# A nanobody against a Xanthomonadales aminotransferase

The target was an aminotransferase from Xanthomonadales: MMALYWNGRPATLQDLAVPALRNDGHFTTFQLRERAVLGLDLHLQRLDEASRALFGIGLDPDRVRASLRAAVVETGVRDATVRITVVPSALDAQVPLGLLVALSPPAEPGVGPLRLRSFVFQRDTPTIKHVGTFAQFQRQRLAREAGADDALFVDGQGEVVEGSVWNLGLWDGVTVAWPQADALRGTRERLLQAGLAALGVPQAVRPVMLAELDSGMAAFTCNARGQQLIGDVDGRALTVDPGLLALLDRALGTQPRTVVA

The starting nanobody, numbered sequentially along its chain: EVQLVESGGGLVQPGGSLRLSCAASGFSFRLYDMSWVRQAPGKGLEWVSYIFFNGSNTNYADSVKGRFTISRDNSKNTLYLQMNSLRAEDTASYYCAREFGSEGILDVWGQGTLVTVSS

A model of the two together, with the target as the first chain:
Amino acid sequence: MMALYWNGRPATLQDLAVPALRNDGHFTTFQLRERAVLGLDLHLQRLDEASRALFGIGLDPDRVRASLRAAVVETGVRDATVRITVVPSALDAQVPLGLLVALSPPAEPGVGPLRLRSFVFQRDTPTIKHVGTFAQFQRQRLAREAGADDALFVDGQGEVVEGSVWNLGLWDGVTVAWPQADALRGTRERLLQAGLAALGVPQAVRPVMLAELDSGMAAFTCNARGQQLIGDVDGRALTVDPGLLALLDRALGTQPRTVVA
Amino acid sequence: EVQLVESGGGLVQPGGSLRLSCAASGFSFRLYDMSWVRQAPGKGLEWVSYIFFNGSNTNYADSVKGRFTISRDNSKNTLYLQMNSLRAEDTASYYCAREFGSEGILDVWGQGTLVTVSS
């Protein structure tokens, strides 16, 4: 069962009406493991920045930490998937932003490689992880009905942007390349970038053409669930290199975890 | 209405086997990733296993790797968990659940089936 906390206390049905009807907010998702979070400061910074950009009101990281701690302590969970959704709680600008903390069981990525279907699409306000997720999920559903596993987004120039709910990187055996695009810079991507730098692995941020995703290239997805290899895009096979996942795991191993409770 | 109904739980001795089933109805089962989750008495929820909508990808908690196998039959709208080499610590209520939003959040749950592993 999902546990729901509104502003640091168990949510009522009336509390849930606000995010359910408003559809005007932003969120972050992460894994809680042994009551610690990988990259918690990055998540808190993203929530504050998005709140300032969307609502003109900052979000105090200590308030978010306290809300998260309250949920973790009261439920007694050690491991969980956490989503924190930030919404305006009323039309009156003097009312504080609402925090909805959702706890569900912890999650891990699938083991096998993904088959992707590409779509020409970019999100509105793409640098913010906002609740306007209909188009992402619609394209994921279309990809699955067409026999693929998920959707990859490209712009009108054929440049790779992001996936439905993840970022991606390319691996040529020496250098990890990250698509340069107007997209969300996911927290997992940022952690992997820092971890690869700590390991001395060369990296580049550059435009990536869809056509580059072929048999001469390895690639992976990354999000709050984890990393997964890409095996195919639009029927073109990629190199599937299990050593890449091991490298990415080592990179994450260099990154600090913050104890929440 | 959307429903998930688990079955196949029961009492089993250590080292034994059970197969759990989860019957899905009221939604396009073949389009949704699914999970098994368990709750031991007096403990929190523990994720057990995950399977892609088409069965192509699976994963398991370290505590059950090599002993449990998740599978699905989309023609029968049914999810399965084969549990082998059962241990006392596997005693729990087992729930099947549907994933919401593809970020690991589970939105629809069954009522659970109890598995008791005891001498």

Every structure and binding effect described here was computed, not measured.

## The CDR loops and their polar contacts

With E99T and L106E in CDR3, predicted binding was weaker than for the starting design, our baseline. E99 had formed a salt bridge with the target's R225, whereas threonine found no steady partner. Position 106 traded packing against target P105 for a hydrogen bond to the M1 backbone, which apparently did not cover the losses.

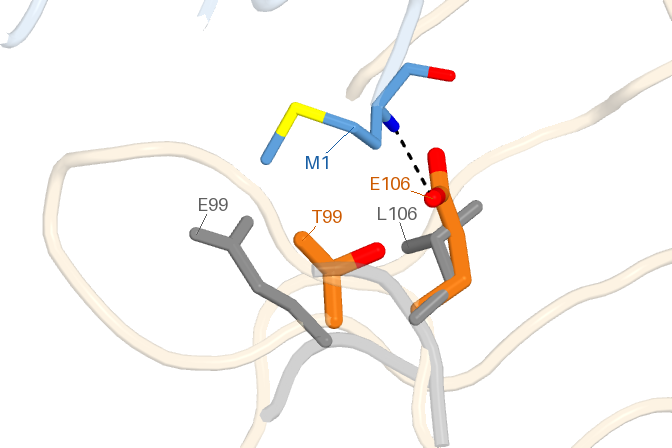
E99T and L106E near target M1, with old side chains in gray (overlaid on the new pose), new ones in orange and target residues in blue. In every panel, a dashed line is a polar contact in that particular model; a bond that most other predictions lack is treated as absent in the text.

The bottom line on Y50E with N57L, both in CDR2, was far poorer predicted binding. Y50 had rested on target G110 and R225, while N57 hydrogen-bonded to Q228 and the backbone of V111 and G112. Leucine's side chain cannot make such bonds, but the mutant could not be placed reliably, so the cause remained uncertain.

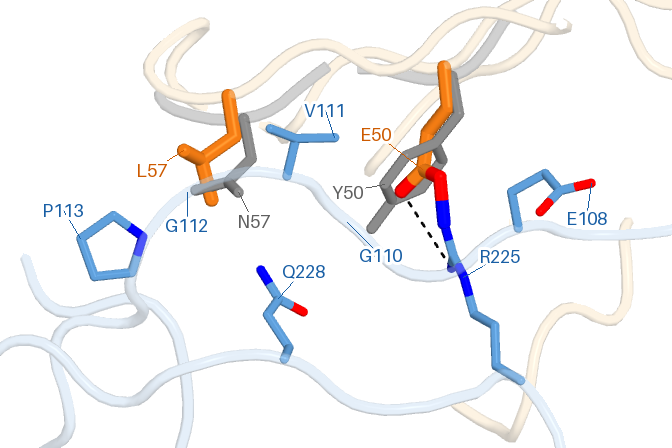
Y50E and N57L with target E108, G110 to P113, R225 and Q228.

Pairing L31H in CDR1 with N57S gave a loss in predicted affinity. Histidine kept the backbone hydrogen bond to target R144 but no longer packed against it. Serine still bonded to the target's V111 backbone, yet seemed too short to reach G112 and Q228.

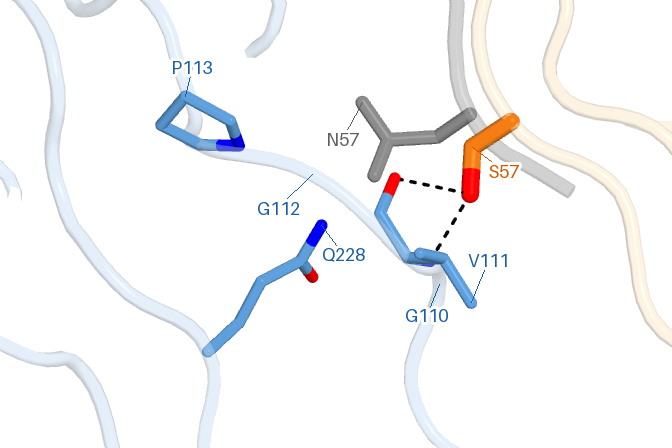
N57S beside target G110 to P113 and Q228.

In the mutant carrying N59S and S102V, modelled recognition was poorer than in the baseline. N59 in CDR2 had hydrogen-bonded to the target's P109 backbone and leaned on V111; serine only grazed P109. In CDR3, valine exchanged a hydrogen bond with target Q140 for packing on V165. Either substitution could have been responsible.

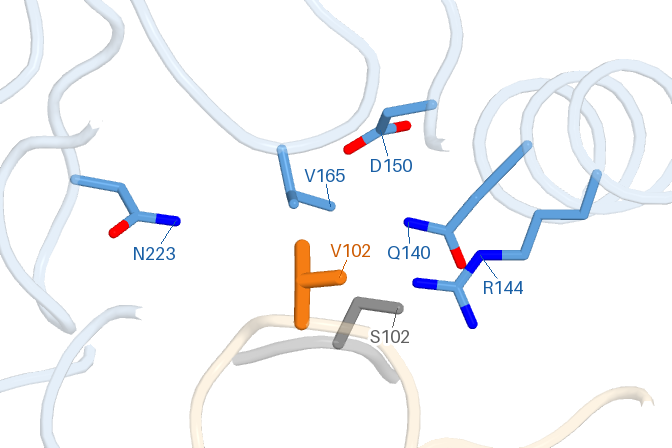
S102V among target Q140, R144, V165 and N223.

## The R144–D149 patch and neighbouring contacts

For L31I with F53L, computed binding deteriorated. Isoleucine preserved the contacts of L31 and added target R141. In CDR2, however, F53 had spanned target R144 and D149, and the smaller leucine reached only R144. The binder's N57 also lost its bonds to V111 and Q228, suggesting a disturbance further along the loop.

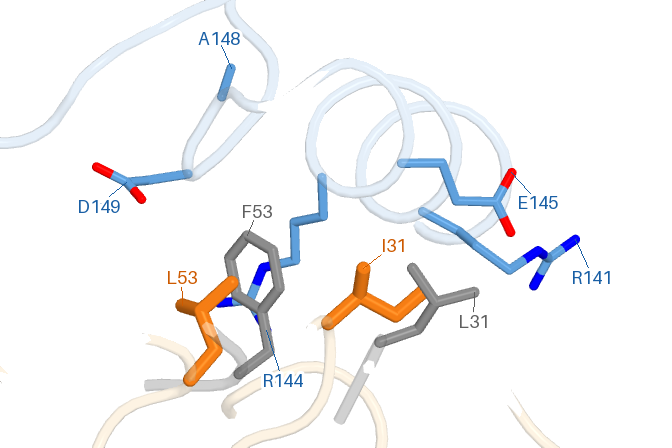
L31I and F53L facing target R141, R144, E145 and D149.

With F52Y and S56T in CDR2, predicted binding was about the same, and the baseline stayed. Tyrosine lay against target L114 and D149 just as phenylalanine had, and position 56 remained at the fringe of the interface. The added hydroxyl and methyl groups apparently had little to do.

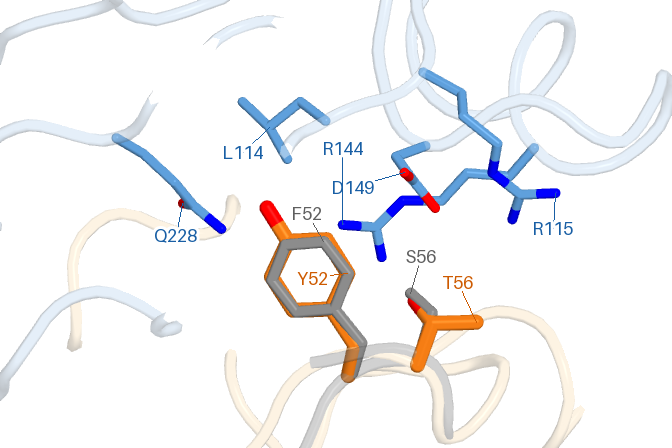
F52Y and S56T near target L114, R115 and D149.

L31K with F53W came down to much poorer predicted binding. Both original residues had packed against target R144. Lysine might have been repelled by that arginine, or tryptophan might have been too bulky, but no trustworthy pose emerged to test either idea.

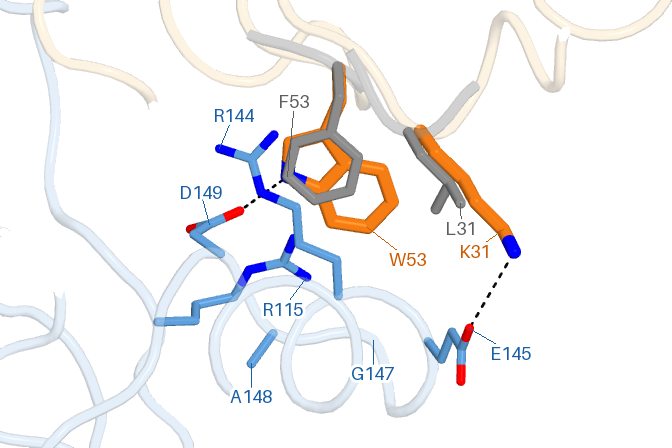
L31K and F53W with target R144, E145, A148 and D149.

The combination of L31D, E103V and G104W lost predicted affinity. Aspartate made only glancing contact with target R144, despite its complementary charge. In CDR3, E103 had formed a salt bridge with target K129 and a hydrogen bond with T29; valine gave these up and lay against F137. Tryptophan, replacing a loosely contacting glycine, met target N223 and R225. The whole pose shifted, which made the effects hard to separate.

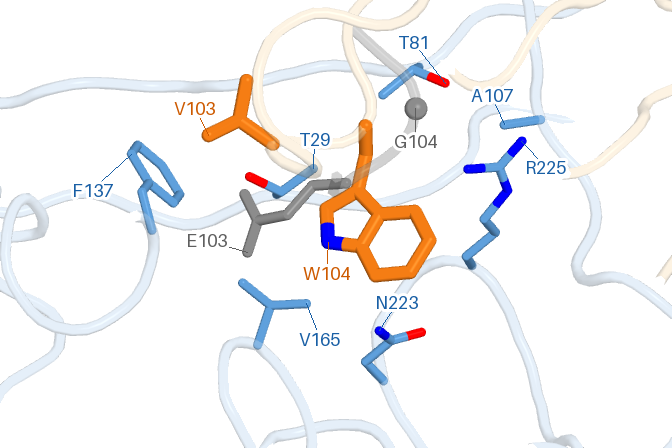
E103V and G104W among target T29, F137, V165, N223 and R225.

## The P109 loop and the strands facing CDR3

In the Y50L and S102A mutant, predicted recognition improved, and this became the baseline. Leucine packed on target P109 instead of G110 and R225. Alanine surrendered the hydrogen bond to Q140 and just brushed F137 and V165, while the binder's G104 gained a backbone hydrogen bond to target T81. Perhaps CDR3 settled more comfortably, though neither substitution was tested alone.

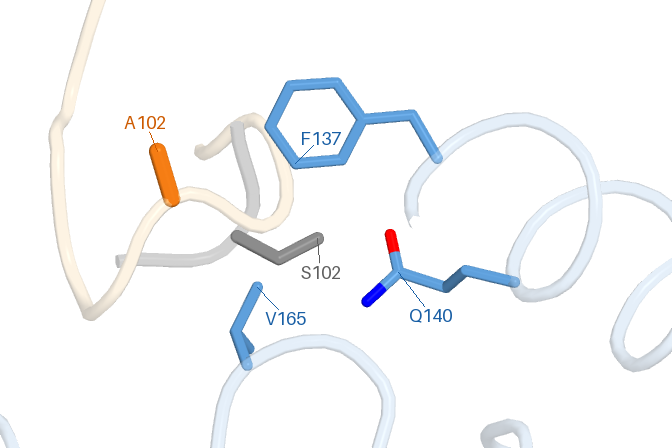
S102A near target F137, Q140 and V165.

For L50Y with I105W, modelled binding worsened. The restored tyrosine returned to target G110 and R225. In CDR3, I105 had only skimmed the target's strands, whereas tryptophan packed against A102, L103 and S104 there, as well as M2. The bond from binder G104 to T81 disappeared, but the contacts did not clearly explain the setback.

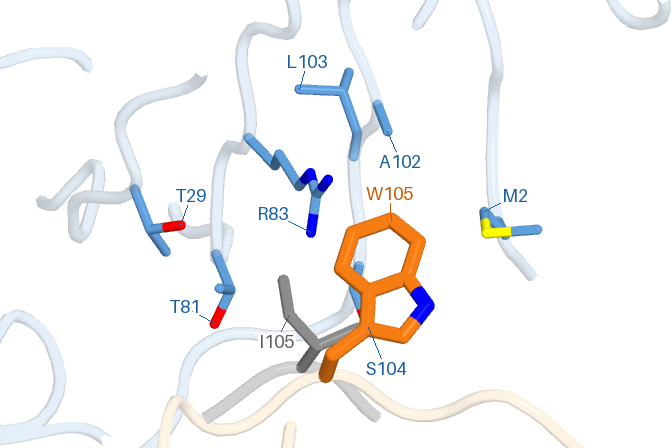
I105W with target M2, T81, R83 and A102 to S104.

With L50Y, F52L and I105W together, predicted binding was stronger than for the baseline, and all three were carried forward. Leucine at 52 kept target D149 but let go of L114. Y50 now covered target P109 as well as G110 and R225, and W105 added T81 and R83 to the surface it had covered in the previous mutant.

The two mutants differed only by F52L, so that substitution made the difference in this setting. A smaller side chain in CDR2 may have let the nanobody seat its tryptophan more fully against the strands.

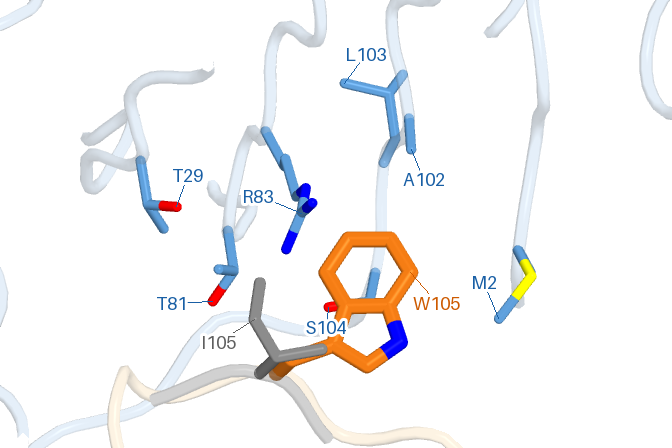
I105W against target M2, T29, T81, R83 and A102 to S104.

The verdict on Y50H with G104Y was far poorer predicted binding. Histidine packed on target E108 and P109, leaving G110 and R225. Tyrosine at 104 pressed against target T29 and R225, where glycine had made only light contacts. As with G104W, a large ring may have crowded CDR3 or restricted its backbone, though Y50H could have shared the blame.

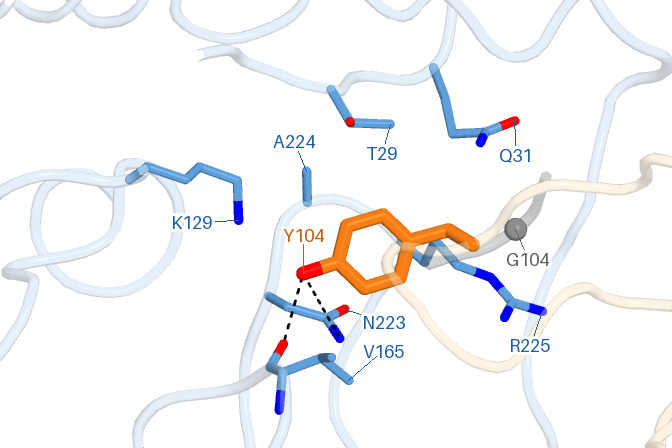
G104Y among target T29, K129, V165, N223 and R225.

## The F137 helix and the charged contacts

G101N with L106V, both in CDR3, brought a gain in predicted affinity and became the baseline. Asparagine packed against target F137, which glycine had scarcely reached. Valine held on to target P105 but released A107, and framework V37 also lost its contact with P105. The added packing on the helix was a plausible benefit, although the substitutions were not separated.

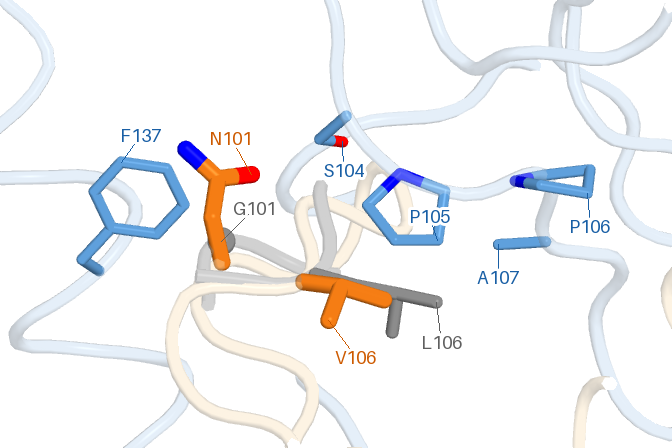
G101N and L106V with target F137 and S104 to A107.

In the mutant with S56A, N57T and E103Q, computed recognition fell below the baseline. Position 56 had little contact to lose. N57, by now hydrogen-bonded to the backbone of target G112 and P113, became a threonine that merely packed on G112. Glutamine at 103 retained target V165 but lost the K129 salt bridge and the T29 hydrogen bond, suggesting that glutamate's charge mattered as well as its shape.

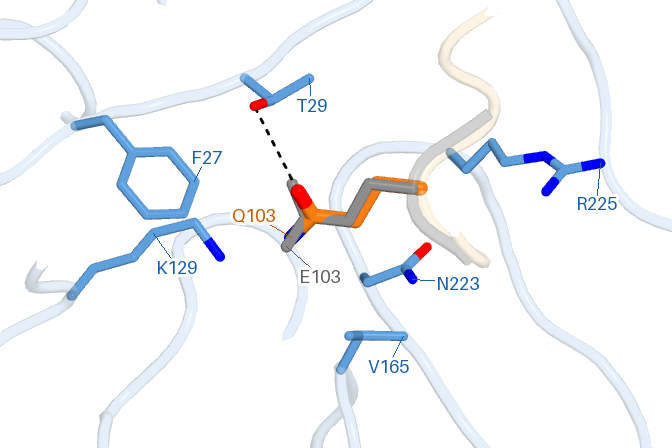
E103Q near target T29, K129 and V165.

For D33N with Y50M, predicted binding declined. Methionine kept the tyrosine's packing on target P109 and G110. In CDR1, however, D33 had formed a salt bridge with target R144, and neutral asparagine hardly engaged that arginine. The missing charge was the likelier explanation.

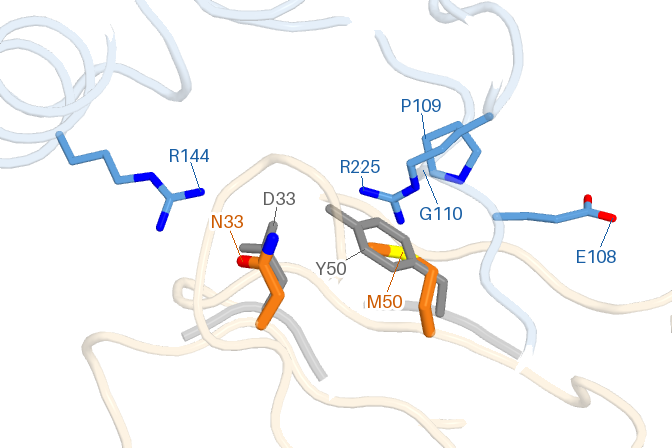
D33N and Y50M with target R144, E108 to G110 and R225.

## The interface as a whole

The best design carried F52L, G101N, S102A, I105W and L106V. Its predicted binding was far better than that of the starting nanobody, and its interface was modelled with confidence.

Its sequence was: EVQLVESGGGLVQPGGSLRLSCAASGFSFRLYDMSWVRQAPGKGLEWVSYILFNGSNTNYADSVKGRFTISRDNSKNTLYLQMNSLRAEDTASYYCAREFNAEGWVDVWGQGTLVTVSS

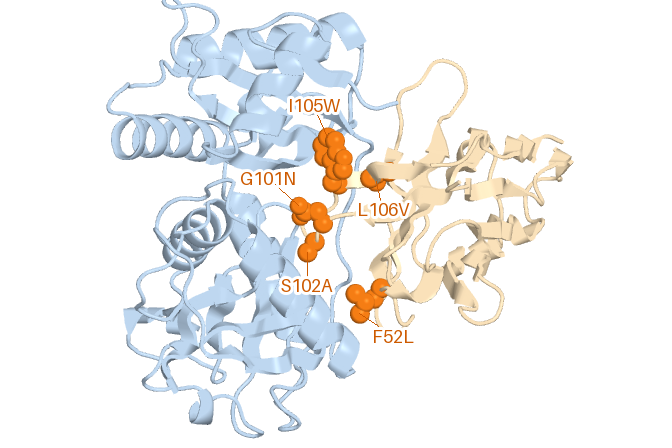
The final complex, with the target in pale blue, the binder in pale orange and the side chains that differ from the start as orange spheres.

So what did this target want? The predictions favored acidic residues at binder positions 33, 99 and 103, facing target R144, R225 and K129. They also favored asparagines at 57 and 59, bonding to the backbone of the target's P109–P113 loop. Every mutant that replaced one of these fared worse, though always alongside other substitutions. N54 supplied another hydrogen bond, to target D149.

For packing, the favored arrangement put W105 on the target's strands, together with the smaller leucine at 52. Y50 lay on target P109 and G110, where leucine had also served, F53 on R144, and N101 on F137. The binder's A102 stayed small and bonded to R225 through its backbone, while V106 and framework L45, W47 and W109 covered the target's P105–E108 stretch.

The predictions argued against neutralizing the acids, swapping out those asparagines or placing a large ring at 104, and no mutant that replaced L31 or F53 came out ahead. Extra contact alone was not enough: W105 belonged to a better design only once F52L accompanied it.